Scientist: The target is the CheW protein from Caldicellulosiruptor: MEQYLIFRLADEHYGLNVNNIENIEKLMPITRVPHTKEYVKGVINLRGEIVPVIDLREKIGVEKEDFGEETRILIVNWKSEFKVGLIIDEVLDVVYLSKEDFDQATRDRNEFKFSIAKYNGLLINIINLEDVLFEKTEEV

The starting design is a 77-residue minibinder: NLSSEVLSEMLVEMLKRAKGKNRKEAKKIVKEVYKEFKKKYPEEFDMSEEEEEKMIKSALSTVIILPKEFLEEDENQ

Structure prediction before any mutation:
């Protein structure tokens, strides 16, 4: 049984293990870094740390909503070494999920496969952080 | 505080020099570029040693996360 942050990208629901989440920030100005992929929006200077910001909606290929008051940047920490900001549309809940909450089925979104969990009648796409950060798909 | 313009210029230089390099080489490049920019824009880098170390470490993380064309990727890492 582990805690997951449940959040929204467009009309879909996603979950990420809280162990990967350091903080949740409101949207702030992002400094563009030229010659990077479109889903890399740039960097922020978060209290003296340079944190690259990735638009998770663009990365996964979900329709982008305009930024709003509910837009957040999830500050995630991978292997206690890399901080990355993930733009999401809304934080919904923090929940405990156990093995029984997970379906055997997966859900495809473009080249990504997500494990599925059920929570309060919702289907939650569970993110593997490495898969969304370091994909090995064709790059342009 | 480090301005957006100087930060962007520094990161672009780091990415350019780190293109095709492995992680060990990229780390050296990030430190080298940081020192060059600190020398060029001293007022922008008025920070403690602890803050400086955090910035250099996070800059390296940023360079590693960005597209492969800017860094040589260590296989299966």
């Amino acid at each position: 049984m582990e805690q997951y942050l449940i959040f929204r990208l467009a009309d879909e629901h996603y979950g990420l293990n809280v162990n990967n989440i350091e903080n949740i920030e409101k949207l702030m100005p992002i400094t563009r870094v030229p010659h990077t992929k479109e889903y890399v929006k740039g960097v922020i200077n978060l209290r003296g740390e340079i944190v690259p910001v990735i638009d998770l909606r663009e990365k996964i290929g979900v329709e982008k909503e305009d930024f709003g008051e509910e837009t957040r940047i999830l500050i995630v920490n991978w292997k206690s070494e890399f901080k990355v900001g993930l733009i999401i549309d809304e934080v919904l809940d923090v929940v405990y999920l156990s093995k029984e909450d997970f379906d055997q089925a997966t859900r495809d979104r473009n080249e990504f496969k997500f494990s599925i969990a059920k929570y309060n009648g919702l289907l939650i796409n569970i993110i593997n952080l490495e898969d969304v950060l370091f994909e090995k798909t064709e790059e342009v | 505080n480090l301005s957006s313009e100087v930060l962007s210029e520094m990161l672009v230089e780091m990415l350019k020099r780190a293109k095709g390099k492995n992680r060990k080489e990229a780390k050296k490049i990030v430190k080298e570029v940081y020192k060059e920019f600190k020398k060029k824009y001293p007022e922008e880098f008025d920070m403690s040693e602890e803050e400086e170390e955090k910035m250099i470490k996070s800059a390296l993380s940023t360079v590693i996360i960005l597209p492969k064309e800017f860094l040589e990727e260590d296989e299966n890492q």

Colleague: All the structures and binding changes here are computational predictions, not experimental observations.

Scientist: What does L7F do, in the binder's first helix?

Colleague: It ranks worse, so leucine stays. L7 rests against the target's V43 and I50, whereas the mutant has no reliable predicted placement. Phenylalanine is also hydrophobic, but its rigid ring may be too bulky here.

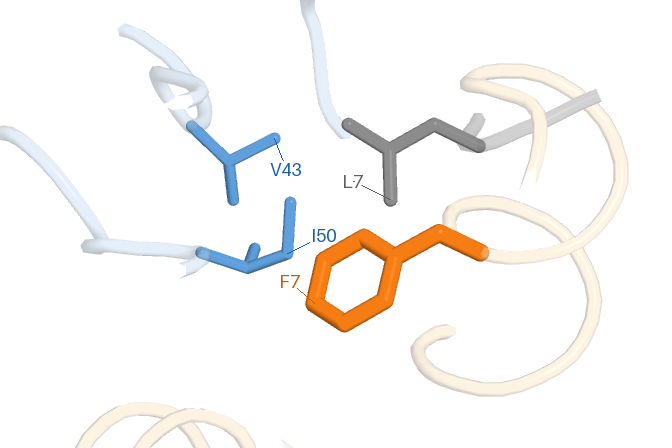
L7F is shown with target V43 and I50, with the old side chain gray, the new one orange and target residues blue. Dashes in these pictures mark polar contacts in a single prediction; a bond that most other predictions lack is treated as absent in the text.

Scientist: And F70K, in the loop after the binder's third helix?

Colleague: Computed binding goes up, making this the best design so far. F70 lies against target H35, while K70 finds no stable partner. Elsewhere, binder R23 gains a salt bridge to target E81. Lysine may suit an exposed loop better, but the local contacts don't explain the gain.

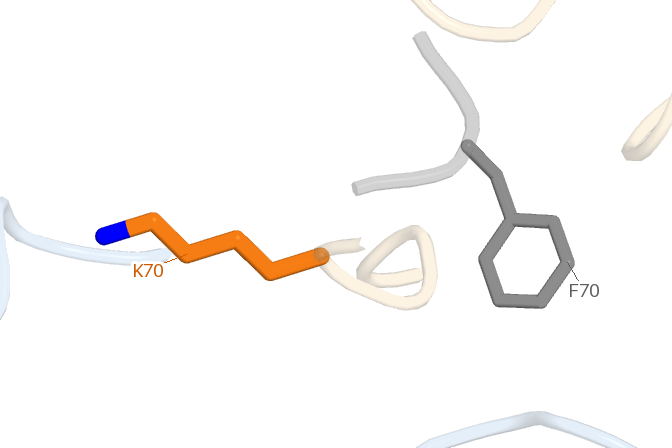
F70K is shown with the old binder laid onto the new pose and no target residue near enough to draw.

Scientist: Keeping K70, how does A59R in the third helix fare?

Colleague: It ranks far worse and is dropped. Binder A59 only grazes target I50, and with arginine the complex cannot be modelled with confidence. A long, charged side chain is probably hard to accommodate beside that hydrophobic residue.

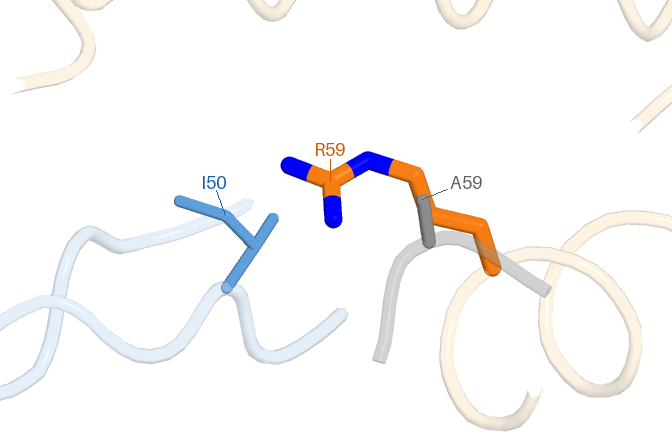
A59R is shown beside target I50.

Scientist: What about S58P, one position earlier?

Colleague: That is expected to hurt badly, so serine stays. Binder S58 sits against target E49 and I50 and hydrogen-bonds to the I50 backbone. The mutant yields no dependable pose. Proline lacks the hydroxyl and tends to disrupt helices, and either could contribute.

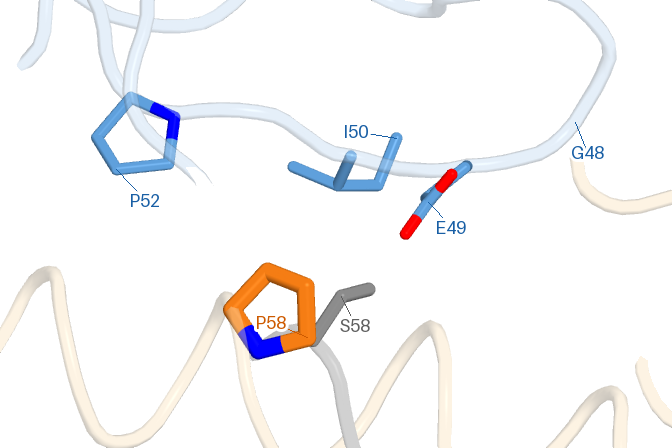
S58P is shown with target G48, E49, I50 and P52.

Scientist: Back at binder position 59, what happens with A59E?

Colleague: Computed binding goes down, and the replacement is not kept. Glutamate makes fuller contact with target I50 than alanine does, but contact alone isn't enough. As with arginine, the likely cost is putting a charge against a nonpolar surface.

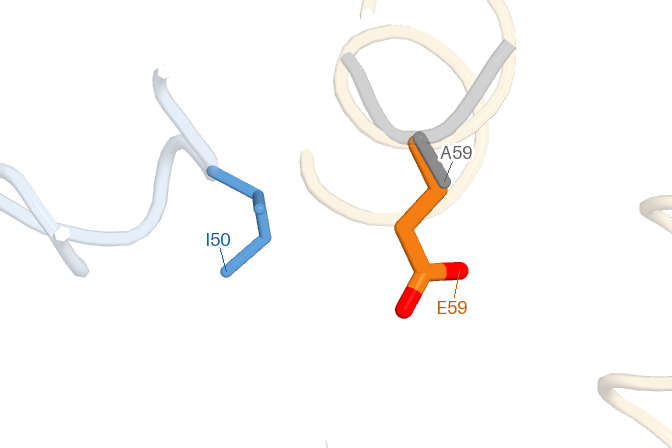
A59E is shown next to target I50.

Scientist: And A59M at the same spot?

Colleague: This mutant ranks better and becomes the best design so far. Methionine also reaches target I50, which alanine hardly touches. Being nonpolar, it can plausibly cover that surface without the penalty of pulling water away from a charged group.

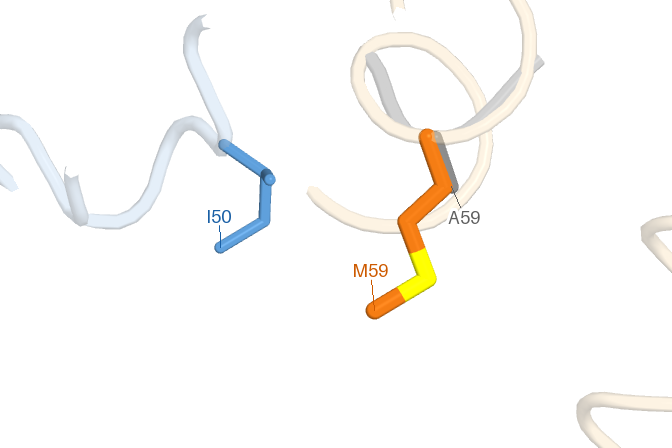
A59M is shown alongside target I50.

Scientist: With M59 in place, what does R23K do in the binder's second helix?

Colleague: Computed binding is about unchanged, and arginine stays. R23 forms a salt bridge with target E81, while K23 holds no lasting contact despite its similar charge. That suggests the bridge contributes little.

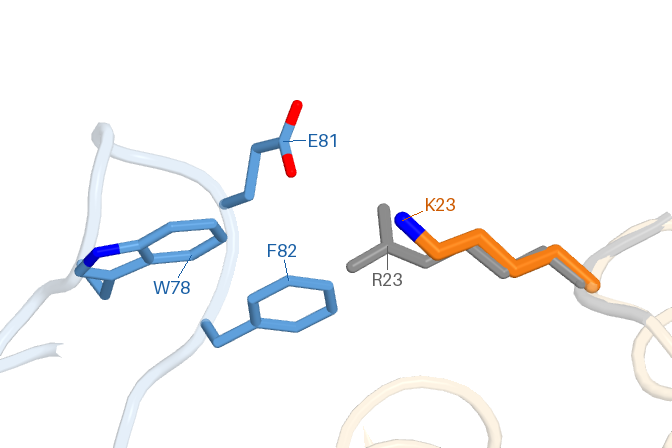
R23K is shown with target W78, E81 and F82.

Scientist: How about L66Q, at the end of the binder's third helix?

Colleague: Computed binding drops sharply, so leucine is retained. L66 leans on target V40, and the glutamine mutant has no trustworthy placement. Glutamine is of similar size, but its amide needs hydrogen-bond partners that this hydrophobic patch probably can't supply.

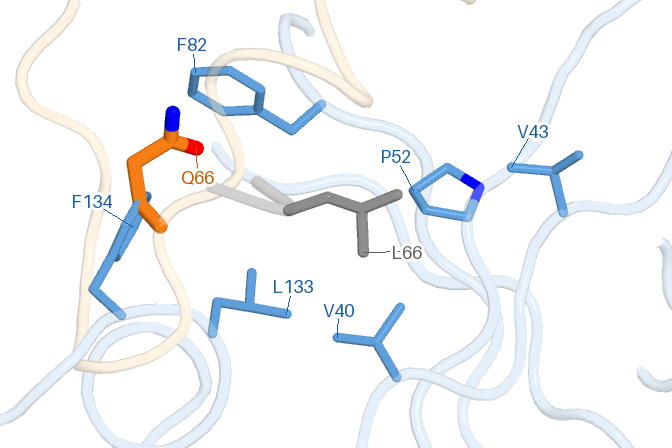
L66Q is laid onto the earlier design's pose, with target V40, V43, P52, F82, L133 and F134.

Scientist: What comes of T62S, a turn earlier in that helix?

Colleague: It ranks about the same, so the best design so far keeps threonine. T62 touches target P52 and hydrogen-bonds to the backbone of target I50. Serine retains only the P52 contact, so neither that bond nor threonine's methyl group seems essential.

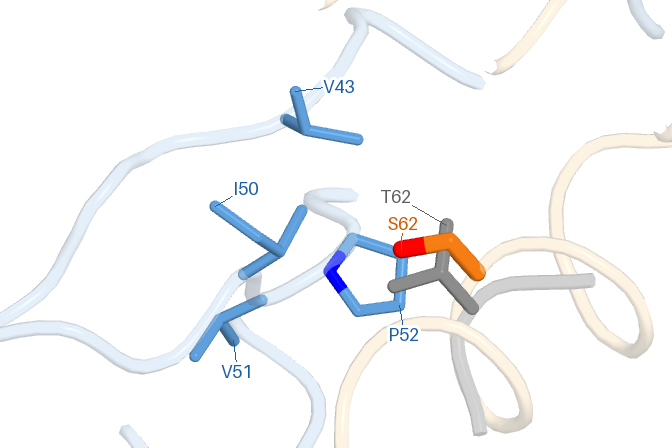
T62S is shown with target V43, I50, V51 and P52.

Scientist: And T62Y?

Colleague: It ranks far worse and is discarded. Tyrosine reaches target V33 and V43 as well as P52, but the bond to the I50 backbone goes, as does the bridge from binder R23 to target E81. Earlier mutants tolerate each loss separately, so the likelier problem is a large ring forced into a space suited to a small residue.

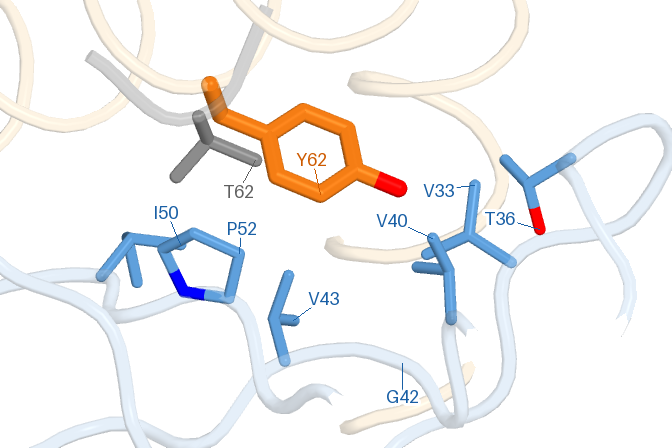
T62Y is shown among target V33, T36, V40, G42, V43, I50 and P52.

Scientist: Returning to the binder's first helix, what does L7G do?

Colleague: It is expected to hurt a great deal, and L7 stays. Glycine removes the side chain that meets target V43 and I50, and no convincing complex emerges. It may also loosen the helix. Together with L7F, this points to a need for a medium-sized hydrophobic residue.

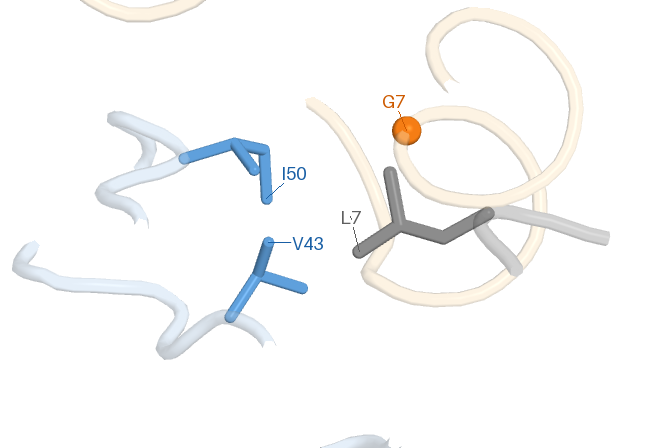
L7G is shown with target V43 and I50.

Scientist: What about S58W in the third helix?

Colleague: Computed binding falls steeply, so it isn't adopted. Binder S58 nestles against target E49 and I50, close enough to bond to the backbone, while the mutant's placement is uncertain. Tryptophan probably can't fit so tight an approach and, like proline, gives up the hydroxyl.

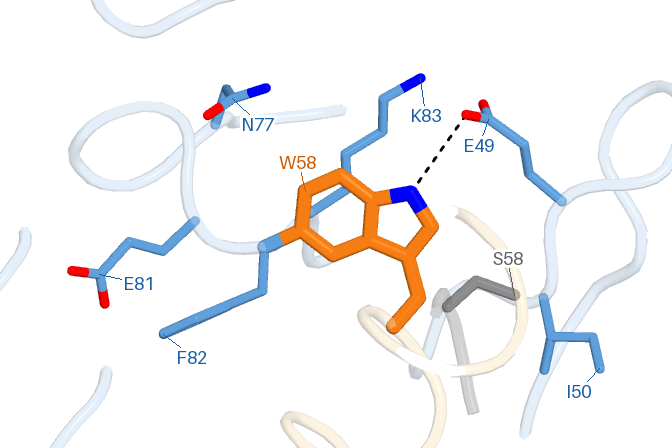
S58W is shown with target E49, I50, N77, E81, F82 and K83.

Scientist: Next door, how does M59L compare?

Colleague: It is expected to help, and gives the best design so far. Both side chains lie against target I50. Elsewhere, binder I65, P67 and E69 gain contacts with target L133, K37 and H35, respectively. Leucine is less flexible than methionine and may seat the helix better, though its own contact doesn't show why.

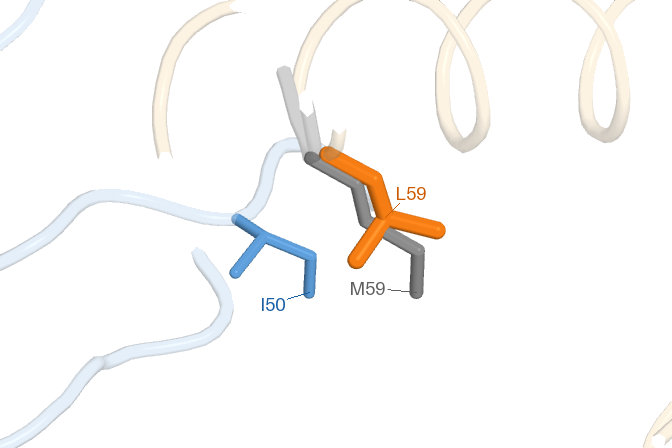
M59L is shown beside target I50.

Scientist: Carrying L59 forward, what is the effect of S8A in the first helix?

Colleague: The mutant ranks worse, so serine remains. Binder S8 hydrogen-bonds to the backbone of target R32, whereas alanine merely brushes target T31 and R32. Binder E69 also loses touch with target H35. Alanine generally favors helices, so the missing hydroxyl is the likely cause.

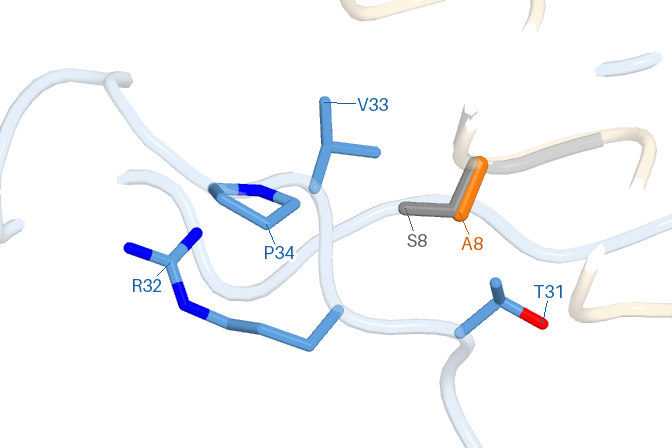
S8A is shown with target T31, R32, V33 and P34.

Scientist: What if S61N in the third helix comes with K68G and D74V in the loop beyond it?

Colleague: Computed binding goes up, and all three enter the best design so far. Like serine, binder N61 bonds to the backbone of target E81 and rests on F82. Binder K68 skims target K37, while G68 skims target Y39 and E135. Binder D74 has no persistent contact, but V74 settles against target F82 and F134.

Meanwhile, binder I65 loses target L133, and binder P67 loses target K37 and Y39. Valine against aromatic rings is a plausible benefit, but no replacement is tested alone, so none can take the credit.

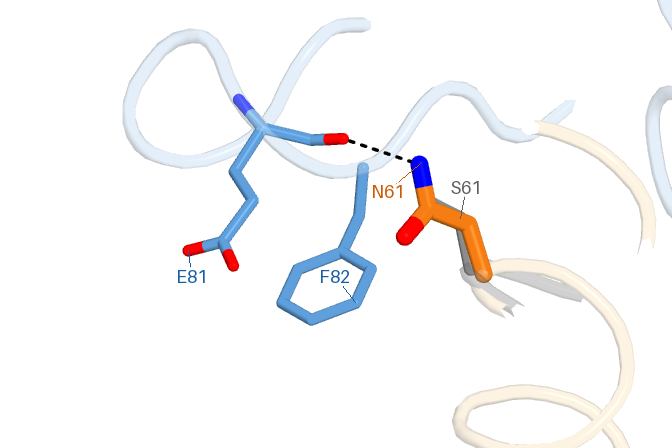
S61N is shown with target E81 and F82.

Scientist: On that background, what about R23Y in the second helix, S48T in a loop and L66I in the third helix?

Colleague: The combination ranks better and is kept. Binder Y23 only glances off target E81, where R23 makes a salt bridge, and binder K57 now contacts E81. Neither serine nor threonine at binder position 48 engages the target steadily. Binder I66 keeps leucine's contacts with target V40 and P52 and adds T36. Unlike glutamine, it preserves the hydrophobic character there, though the individual contributions can't be separated.

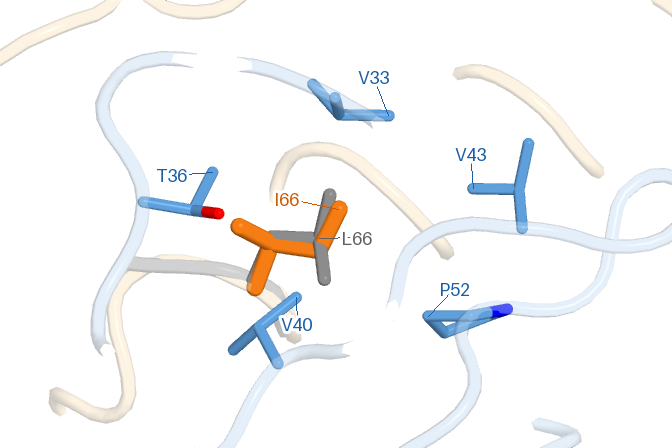
L66I is shown with target V33, T36, V40, V43 and P52.

Scientist: Which design is best overall?

Colleague: That last mutant, which ranks far better than the start and has a confidently predicted interface. It carries R23Y, S48T, A59L, S61N, L66I, K68G, F70K and D74V.

Its sequence is: NLSSEVLSEMLVEMLKRAKGKNYKEAKKIVKEVYKEFKKKYPEEFDMTEEEEEKMIKSLLNTVIIIPGEKLEEVENQ

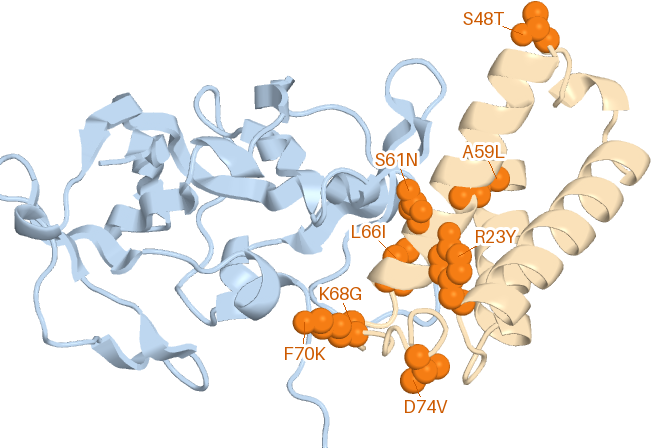
The final complex is shown with the target pale blue, the binder pale orange and side chains that differ from the start as orange spheres.

Scientist: So what does this target want from a binder?

Colleague: The predictions favor hydrophobic side chains from the binder's first and third helices covering the target's nonpolar surface. Binder L7 meets target V43 and I50, while binder L11 and V12 extend the coverage to target V33 and P34. Binder M55 and L59 also meet target I50, and leucine is the best residue tried at 59. Binder I64, I65 and I66 spread over the patch around target V40, P52, F82, V84 and F134.

They also favor small polar residues where the binder approaches the target's backbone: S8 at target R32, S58 at target I50, and threonine or serine at binder position 62. Binder S4 hydrogen-bonds to target T31, and N61 to the backbone of target E81.

Around the edge of the final model, binder K57 and K70 form salt bridges with target E81 and E130, respectively. K70 also lies against target W78 and F134, and binder G68 makes a backbone hydrogen bond with target E135. The loop's contacts shift between designs, and those of V74 don't persist, so they are less certain guides.

The predictions argue against charge at binder position 59, glutamine at 66, large aromatic rings at 7, 58 or 62, glycine at 7, proline at 58 and losing the hydroxyl at 8. They favor well-fitted aliphatic side chains on the hydrophobic patches, with small hydroxyl-bearing ones where the chains come closest.